The target is a DUF2283 domain-containing protein from Actinomycetes.

Target sequence: MFIEARIPLVCSYDSDADAAYIYLDHPIPAGAAEQLVPFEPEDGMFNLDLNADGHVLGVEIIGARKYLPPALLQAILAQSQDTNE

Starting nanobody, numbered sequentially along the chain: QVQLQESGGGLVQAGGSLRLSCAASGRTDSIRSMGWFRQAPGKEREFVAAVYWLVGSTYNADSVKGRFTISRDNAKNTVSLQMNSLKPEDTAVYYCAATQFDADTGERVYYWGQGTQVTVSS

The two are predicted to dock like this:
């Protein structure tokens, strides 16, 4: 069976590092990210953070201006401005 | 709060070598990686090399592979970047960077050093 759902996720972007982070669990408790699985595209780096049970806690994308769909990056930037007091 | 202190920058002739060092202090217990970025005048900051704590592996940008070697110091939260066969296009401010999760918020955080100038003359 195929199932489709719309689920909000916490995302962040650091413009100095050009790094986005997509949380599958948020907040990530101290020490929970016990494993790392890296992948290195030509001009960036993608990292999966896993807990001790092998669950994916989040995805780091270095090189986000190149590798994220522009609409997603713009949505992250727009929502961070909307939450500013 | 992690503080990063770079050292080892300077002026060198093309084909020469330099060794940069970066020491982390403060709350270093959840550092996940340390590495180097660089920024030349008028350009965006670019990744150079990193070492990852848990896996112990190192990664280098394609532009520096075979010439630069990153290593972790055994006794302390210190990384070094050995830069060989330097070219004028390697001229930049080199920034040490570290990543960790903030224990209070569970957020991934990036820390930056002040930068050290590397100038490669022809």
């Amino acid at each position: 069976m195929f199932i489709e759902a719309r689920i909000p996720l916490v995302c962040s972007y650091d413009s100095d590092a050009d790094a986005a982070y997509i949380y599958l669990d948020h907040p990530i408790p101290a020490g929970a990210a016990e494993q790392l699985v890296p992948f290195e595209p030509e001009d960036g780096m993608f990292n999966l953070d896993l807990n001790a049970d092998g669950h994916v806690l989040g995805v780091e994308i270095i090189g986000a201006r190149k590798y994220l769909p522009p609409a997603l990056l713009q949505a992250i930037l727009a929502q961070s401005q909307d939450t500013n007091e | 709060q992690v503080q990063l202190q770079e050292s080892g920058g300077g002026l060198v002739q093309a084909g020469g070598s330099l060794r940069l060092s970066c020491a982390a202090s403060g709350r270093t217990d959840s550092i996940r990686s340390m590495g180097w970025f660089r920024q030349a005048p008028g350009k965006e900051r670019e990744f150079v090399a990193a070492v990852y704590w848990l896996v112990g592996s190192t990664y280098n940008a394609d532009s520096v592979k075979g010439r630069f070697t990153i290593s972790r110091d055994n006794a302390k939260n210190t990384v070094s970047l050995q830069m060989n066969s330097l070219k004028p296009e390697d001229t930049a401010v080199y920034y040490c960077a570290a990543t960790q999760f903030d224990a209070d918020t569970g957020e991934r955080v990036y820390y930056w050093g002040q930068g050290t100038q590397v100038t490669v003359s022809s």

All structures and binding changes described here are computational predictions rather than experimental observations.

The first variant, L54F/F101Y, is computed to be unfavorable. In the binder's CDR2, Leu54 rests against target Glu34, which Phe54 only grazes. In CDR3, Phe101 lies among target Tyr21, Ile28, Ala33 and Asp49, and the added hydroxyl of Tyr101 forms hydrogen bonds to Tyr21 and Asp49. These bonds may not repay the cost of stripping water from the hydroxyl, but either substitution could be responsible.

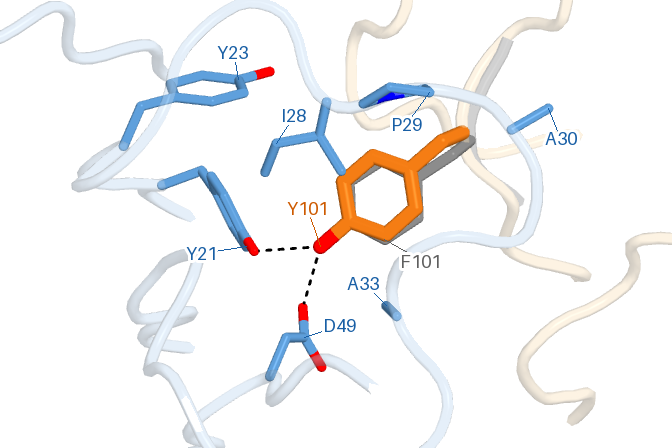
F101Y near target Tyr21, Ile28, Ala33 and Asp49, with the old side chain in gray, the new one in orange and target residues in blue. Throughout, dashed lines are the polar contacts of just the one model drawn; the description keeps to bonds found in a majority of the models.

With E107N/R108N in CDR3, the modelled interaction gets stronger. Asn107 keeps the hydrogen bond to target His26. Asn108 still contacts target Tyr21 and bonds through its backbone to Tyr23, but gives up the arginine's salt bridges to Asp49 and Glu60. Target Glu60 instead gains a salt bridge from binder Arg32 and a hydrogen bond from binder Tyr52, suggesting that other residues can satisfy this acidic patch. The variant becomes the working design.

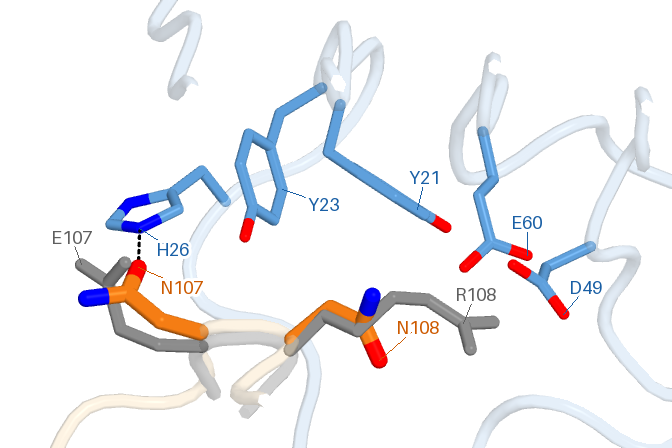
E107N/R108N with target Tyr21, Tyr23, His26, Asp49 and Glu60.

Y59F/F101Y weakens the modelled interaction. At CDR2 position 59, phenylalanine covers target Pro38, Glu40 and Met45 just as tyrosine does. Binder Tyr101 again bonds to target Tyr21 and Asp49, this time losing its close packing with Tyr21. Its presence in both unfavorable variants hints that a hydroxyl is poorly suited here, although it is not tested alone.

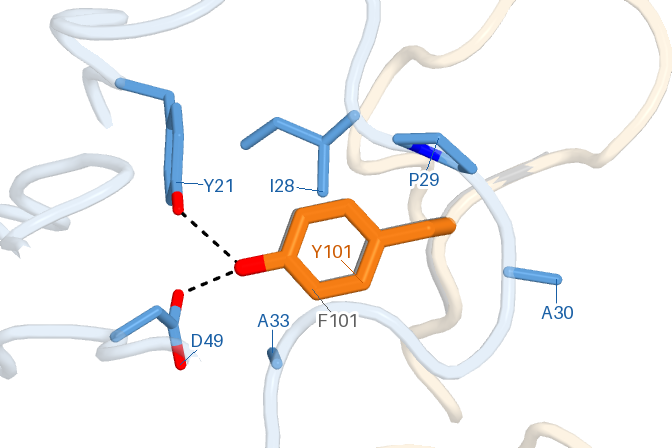
F101Y with target Tyr21, Ile28, Ala33 and Asp49.

V55M/F101K is computed to be strongly unfavorable. In CDR2, Val55 touches target Leu36, whereas Met55 finds no stable partner. Binder Lys101 forms a salt bridge with target Asp49 and still reaches Ile28, but loses Tyr21 and Ala33. The backbone hydrogen bond between binder Gly106 and target Ile28 also disappears. An added ion pair seems a poor exchange for these losses.

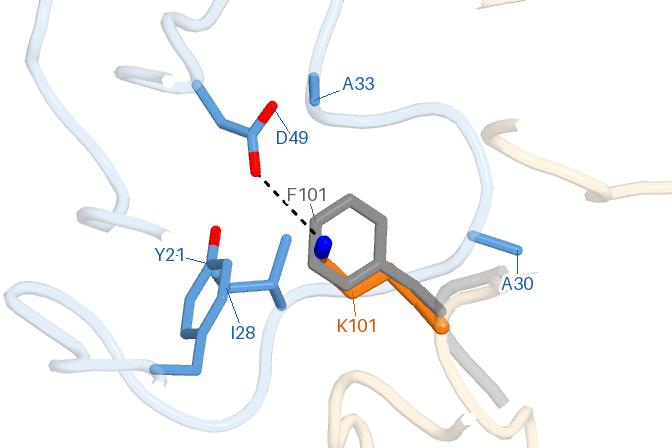
F101K with target Tyr21, Ile28, Ala33 and Asp49.

The single substitution F101W leaves the modelled interaction essentially unchanged. The larger ring keeps all of the phenylalanine's partners and extends to target Ala30. Elsewhere, binder Asn107 gains contact with target Tyr23, while binder Tyr52 loses contact with target Met45. The site appears to have room for tryptophan, but the working design keeps Phe101.

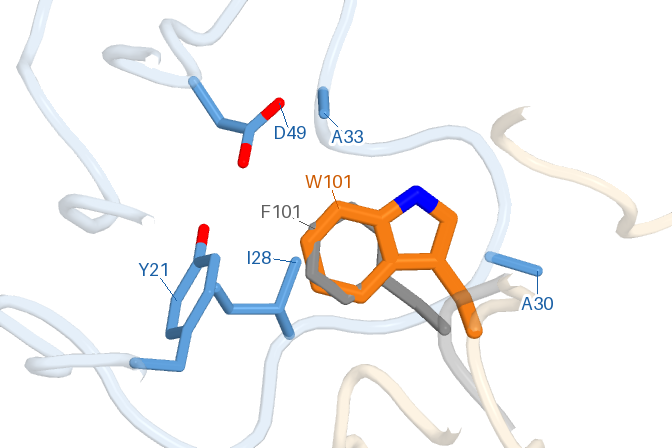
F101W with target Tyr21, Ile28, Ala30, Ala33 and Asp49.

For Y52F/G106S, the modelled interaction gets much weaker. In CDR2, Phe52 still sits against target Leu36, Met45 and Asn47, but lacks the hydroxyl that bonded to Asn47 and Glu60. In CDR3, Ser106 loses the glycine's backbone bond to target Ile28 and makes no lasting contact of its own. Both substitutions remove hydrogen bonds, so their shares of the penalty cannot be separated.

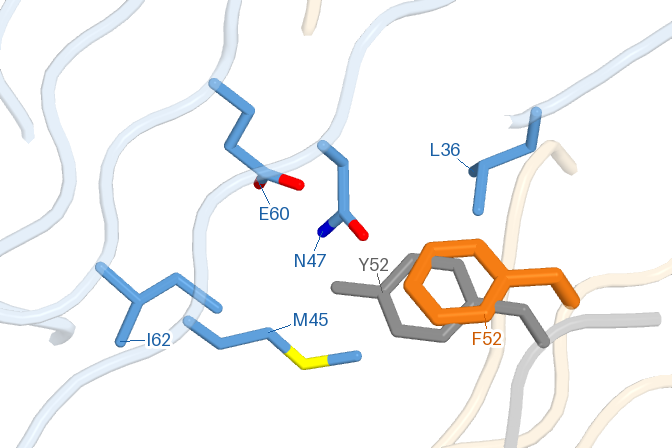
Y52F with target Leu36, Met45, Asn47 and Glu60.

F101W/N108R is computed to be unfavorable. Binder Trp101 keeps the contacts of Phe101, and the restored Arg108 adds a salt bridge to target Glu60 while retaining Tyr21 and Tyr23. Because F101W alone is neutral, the arginine is the likelier cause. It may crowd a carboxylate already served by binder Arg32.

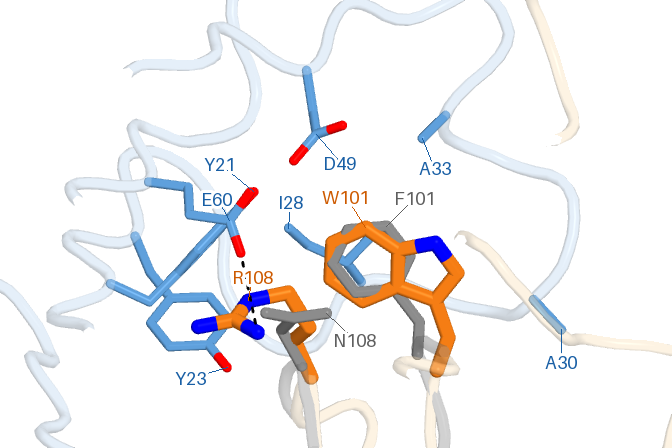
F101W/N108R with target Tyr21, Tyr23, Ile28, Asp49 and Glu60.

V55Y/N107Q is computed to be roughly neutral. Binder Tyr55 only brushes target Glu34, Gln35 and Leu36, replacing the valine's firmer contact with Leu36. The longer amide of binder Gln107 keeps the hydrogen bond to target His26 and lies against both His26 and Tyr23, while binder Tyr52 loses target Met45. Gains and losses may cancel, and neither substitution is kept.

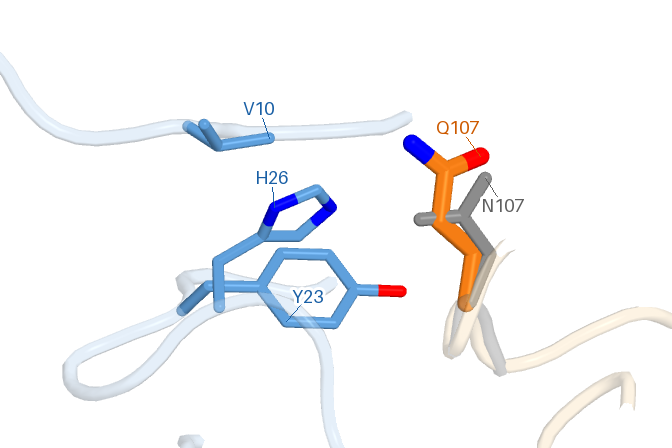
N107Q with target Val10, Tyr23 and His26.

The modelled interaction weakens sharply with F101H/Y110N. Binder His101 bonds to the backbone of target Ile28 but no longer meets Tyr21, Ala33 or Asp49. Further along CDR3, Tyr110 spans target Asp14, Ala17 and Ala19 and bonds to Glu60, whereas Asn110 offers only a hydrogen bond to Asp14. Smaller polar side chains probably leave too much of both surfaces uncovered.

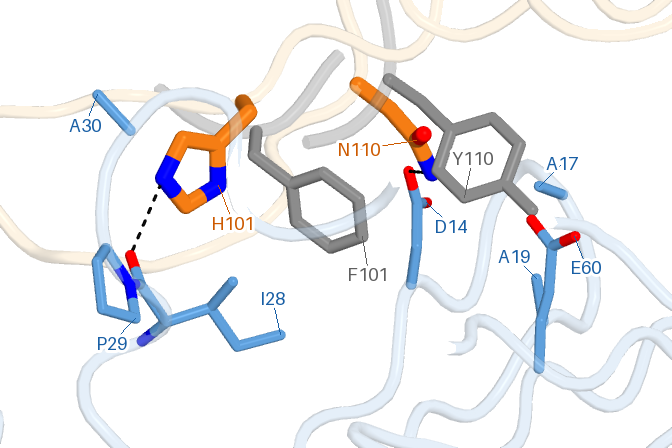
F101H/Y110N with target Asp14, Ala17, Ala19, Ile28 and Glu60.

F101L/G106Y is computed to be unfavorable. Binder Leu101 retains target Ile28 and Asp49 but loses Tyr21 and Ala33. Binder Tyr106 leans on target His26, and its backbone bonds to Tyr23 and His26 instead of Ile28. Binder Asn107 loses its own bond to His26, so the new contacts seem to displace existing ones rather than add to them.

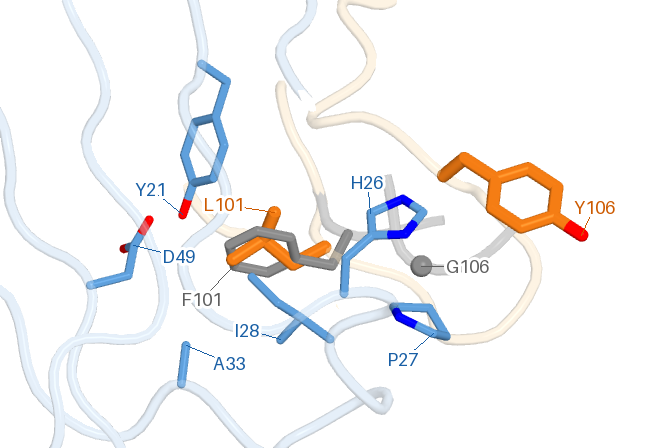
F101L/G106Y with target Tyr21, His26, Pro27, Ile28 and Ala33.

N108D/Y110L is computed to be highly unfavorable. The binder cannot be placed reliably on the target, so any explanation is tentative. Asp108 would bring a negative charge near target Asp49 and Glu60, and Leu110 lacks both the ring that covered target Ala17 and Ala19 and the hydroxyl that bonded to Glu60.

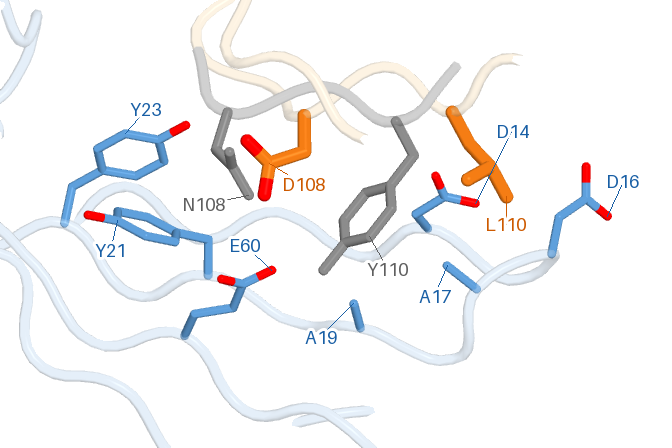
N108D/Y110L with target Ala17, Ala19, Tyr21, Tyr23 and Glu60.

With Y59K/G106N, the modelled interaction gets weaker. Binder Lys59 preserves the contacts with target Pro38, Glu40 and Met45 and adds a salt bridge to Glu40. Binder Asn106 touches target Pro27 and moves its backbone bond from Ile28 to His26, which binder Asn107 releases. Every replacement of Gly106 tried forfeits the Ile28 bond, suggesting that the loop relies on glycine's backbone freedom, although the lysine may also contribute here.

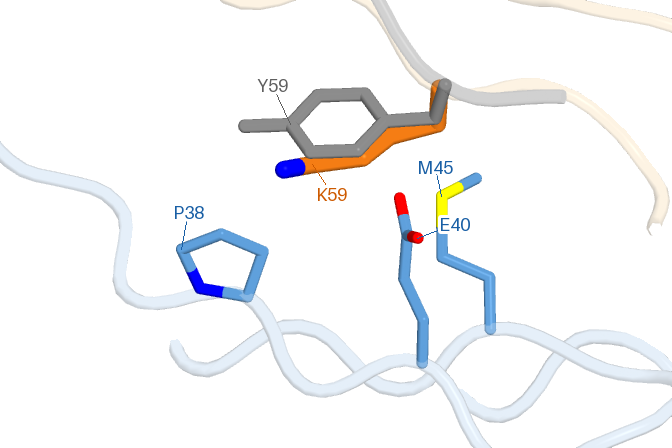
Y59K with target Pro38, Glu40 and Met45.

I31T/F101W is computed to be favorable. Binder Trp101 again adds target Ala30 to the phenylalanine's partners, and binder Asn107 gains contact with target Tyr23. In CDR1, neither Ile31 nor Thr31 has a persistent target contact. Since F101W alone is neutral, the threonine seems to matter, perhaps through loop shape, but the contacts do not show how. Both substitutions enter the working design.

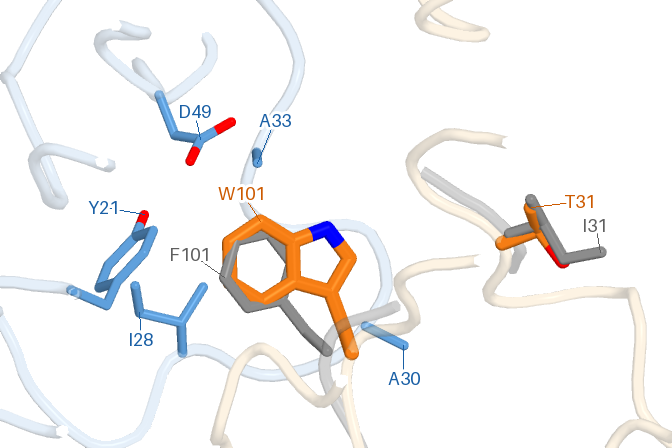
I31T/F101W with target Tyr21, Ile28, Ala30, Ala33 and Asp49.

N107S/N108R weakens the modelled interaction. The shorter binder Ser107 still bonds to target His26 but loses the asparagine's hydrogen bond and packing with Tyr23. Binder Arg108 restores the salt bridges to target Asp49 and Glu60. Meanwhile, binder Trp101 loses target Ala30, and binder Leu54 gains target Leu36. As before, the extra ion pairing at position 108 comes with no net benefit.

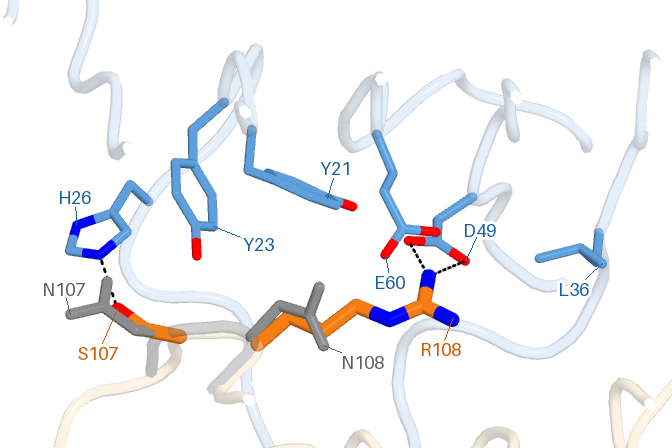
N107S/N108R with target Tyr21, Tyr23, His26, Asp49 and Glu60.

W101L on its own is computed to be strongly unfavorable. Leucine still reaches target Tyr21, Ile28 and Asp49, but not Ala30 or Ala33. The hydrogen bonds from binder Gly106 to target Ile28 and from binder Asn107 to target His26 are both lost. Hydrophobicity alone thus appears insufficient at position 101, where a broad ring may also brace the neighboring stretch of CDR3.

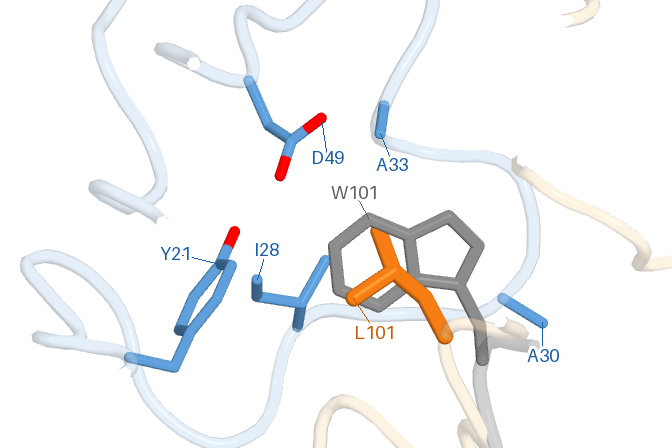
W101L with target Tyr21, Ile28, Ala30, Ala33 and Asp49.

For Y59W/N108F, the modelled interaction gets weaker. Binder Trp59 covers the same target residues as the tyrosine, and binder Phe108 keeps target Tyr21 and Tyr23 while pressing against Glu60. Binder Arg32 sits closer to target Asp49, but binder Phe37, Asp62 and Trp101 lose contact with target Ile62, Glu42 and Ala30, respectively. One or both bulkier rings may shift the binder out of its fit.

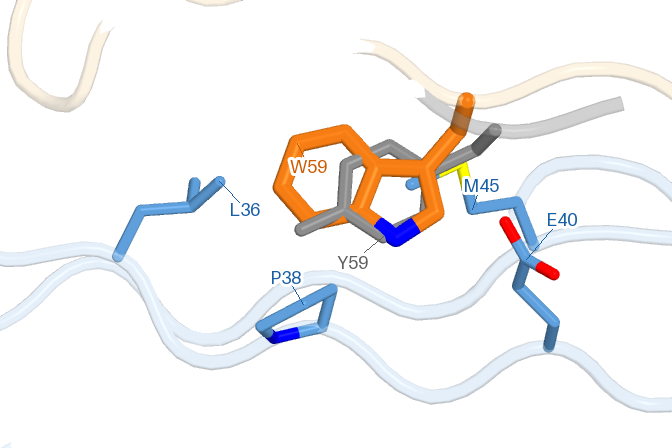
Y59W with target Leu36, Pro38, Glu40 and Met45.

R32G/Y110P is computed to be very unfavorable, and the position of the binder becomes uncertain. Gly32 in CDR1 cannot make the arginine's salt bridges to target Asp49 and Glu60. Binder Pro110 removes the tyrosine's ring and hydroxyl and may distort CDR3. Stripping two partners from target Glu60 at once is a plausible cause, though there is no dependable structure to confirm it.

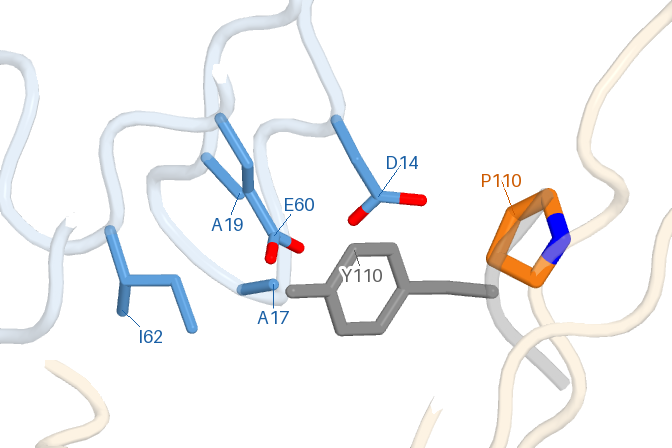
Y110P, overlaid on the working design's pose, with target Asp14, Ala17, Ala19, Glu60 and Ile62.

With N108L, the modelled interaction gets stronger. Leucine keeps the contact with target Tyr21 and the backbone bond to Tyr23. Elsewhere, the backbone of binder framework residue Asn60 gains a hydrogen bond to target Glu40, and binder Trp101 loses target Ala30. The local partners are unchanged, but a mid-sized nonpolar side chain may suit the Tyr21 ring better than an amide, without the charge of arginine or aspartate or the bulk of phenylalanine. The substitution is retained.

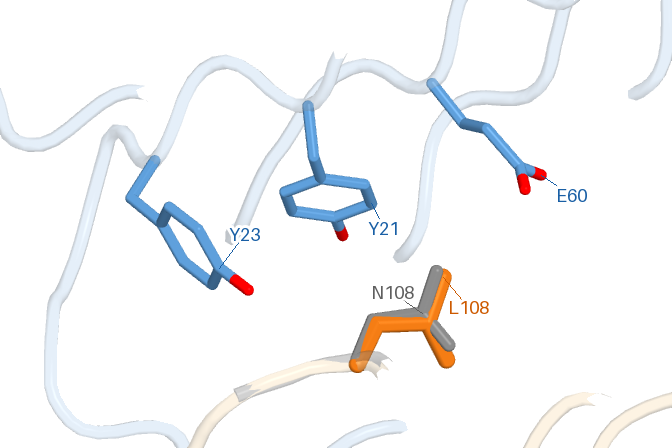
N108L with target Tyr21, Tyr23 and Glu60.

This last working design is the best overall, carrying I31T/F101W/E107N/R108L relative to the start. Its modelled interaction is much stronger than that of the starting nanobody, and its interface is predicted with confidence.

Final sequence: QVQLQESGGGLVQAGGSLRLSCAASGRTDSTRSMGWFRQAPGKEREFVAAVYWLVGSTYNADSVKGRFTISRDNAKNTVSLQMNSLKPEDTAVYYCAATQWDADTGNLVYYWGQGTQVTVSS

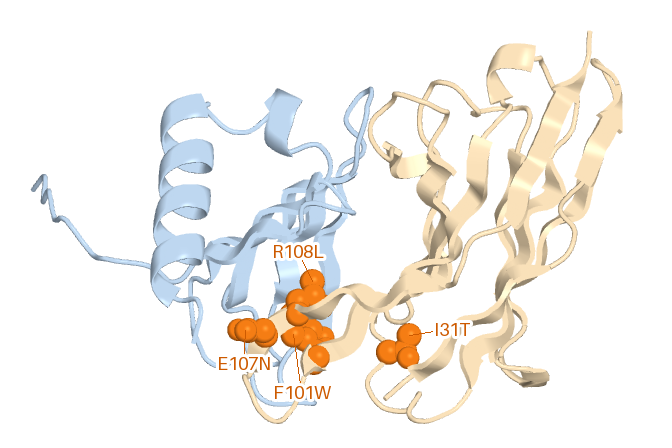
The final complex, with the target in pale blue, the binder in pale orange and the side chains that differ from the start as orange spheres.

The predictions favor a binder whose CDR3 covers the target surface around Tyr21 and Ile28. Binder position 101 needs a broad, largely nonpolar ring, either phenylalanine or tryptophan, the latter doing best alongside Thr31. Position 108 prefers leucine against target Tyr21. Between them, the favored loop has glycine at 106 for the backbone bond to target Ile28 and a neutral amide at 107 for His26 and Tyr23.

The target's acidic Asp49 and Glu60 appear well served by binder Arg32, with Tyr110 bonding to Glu60 and covering Ala17 and Ala19. In CDR2, the favored design keeps Tyr52 for target Asn47, Tyr59 over Pro38 and Met45, and aliphatic residues at 54 and 55, while the framework adds salt bridges from Glu44 to target Arg65 and from Lys65 to target Glu40. These preferences, like that for Gly106, are less certain because the positions are changed only in pairs or not at all.

The predictions argue against small or polar residues at binder position 101, charge at 108, replacement of Gly106, and loss of Arg32 or the tyrosines at 52 and 110. Although the target site is acidic, no variant that adds a lysine or arginine is computed to be favorable.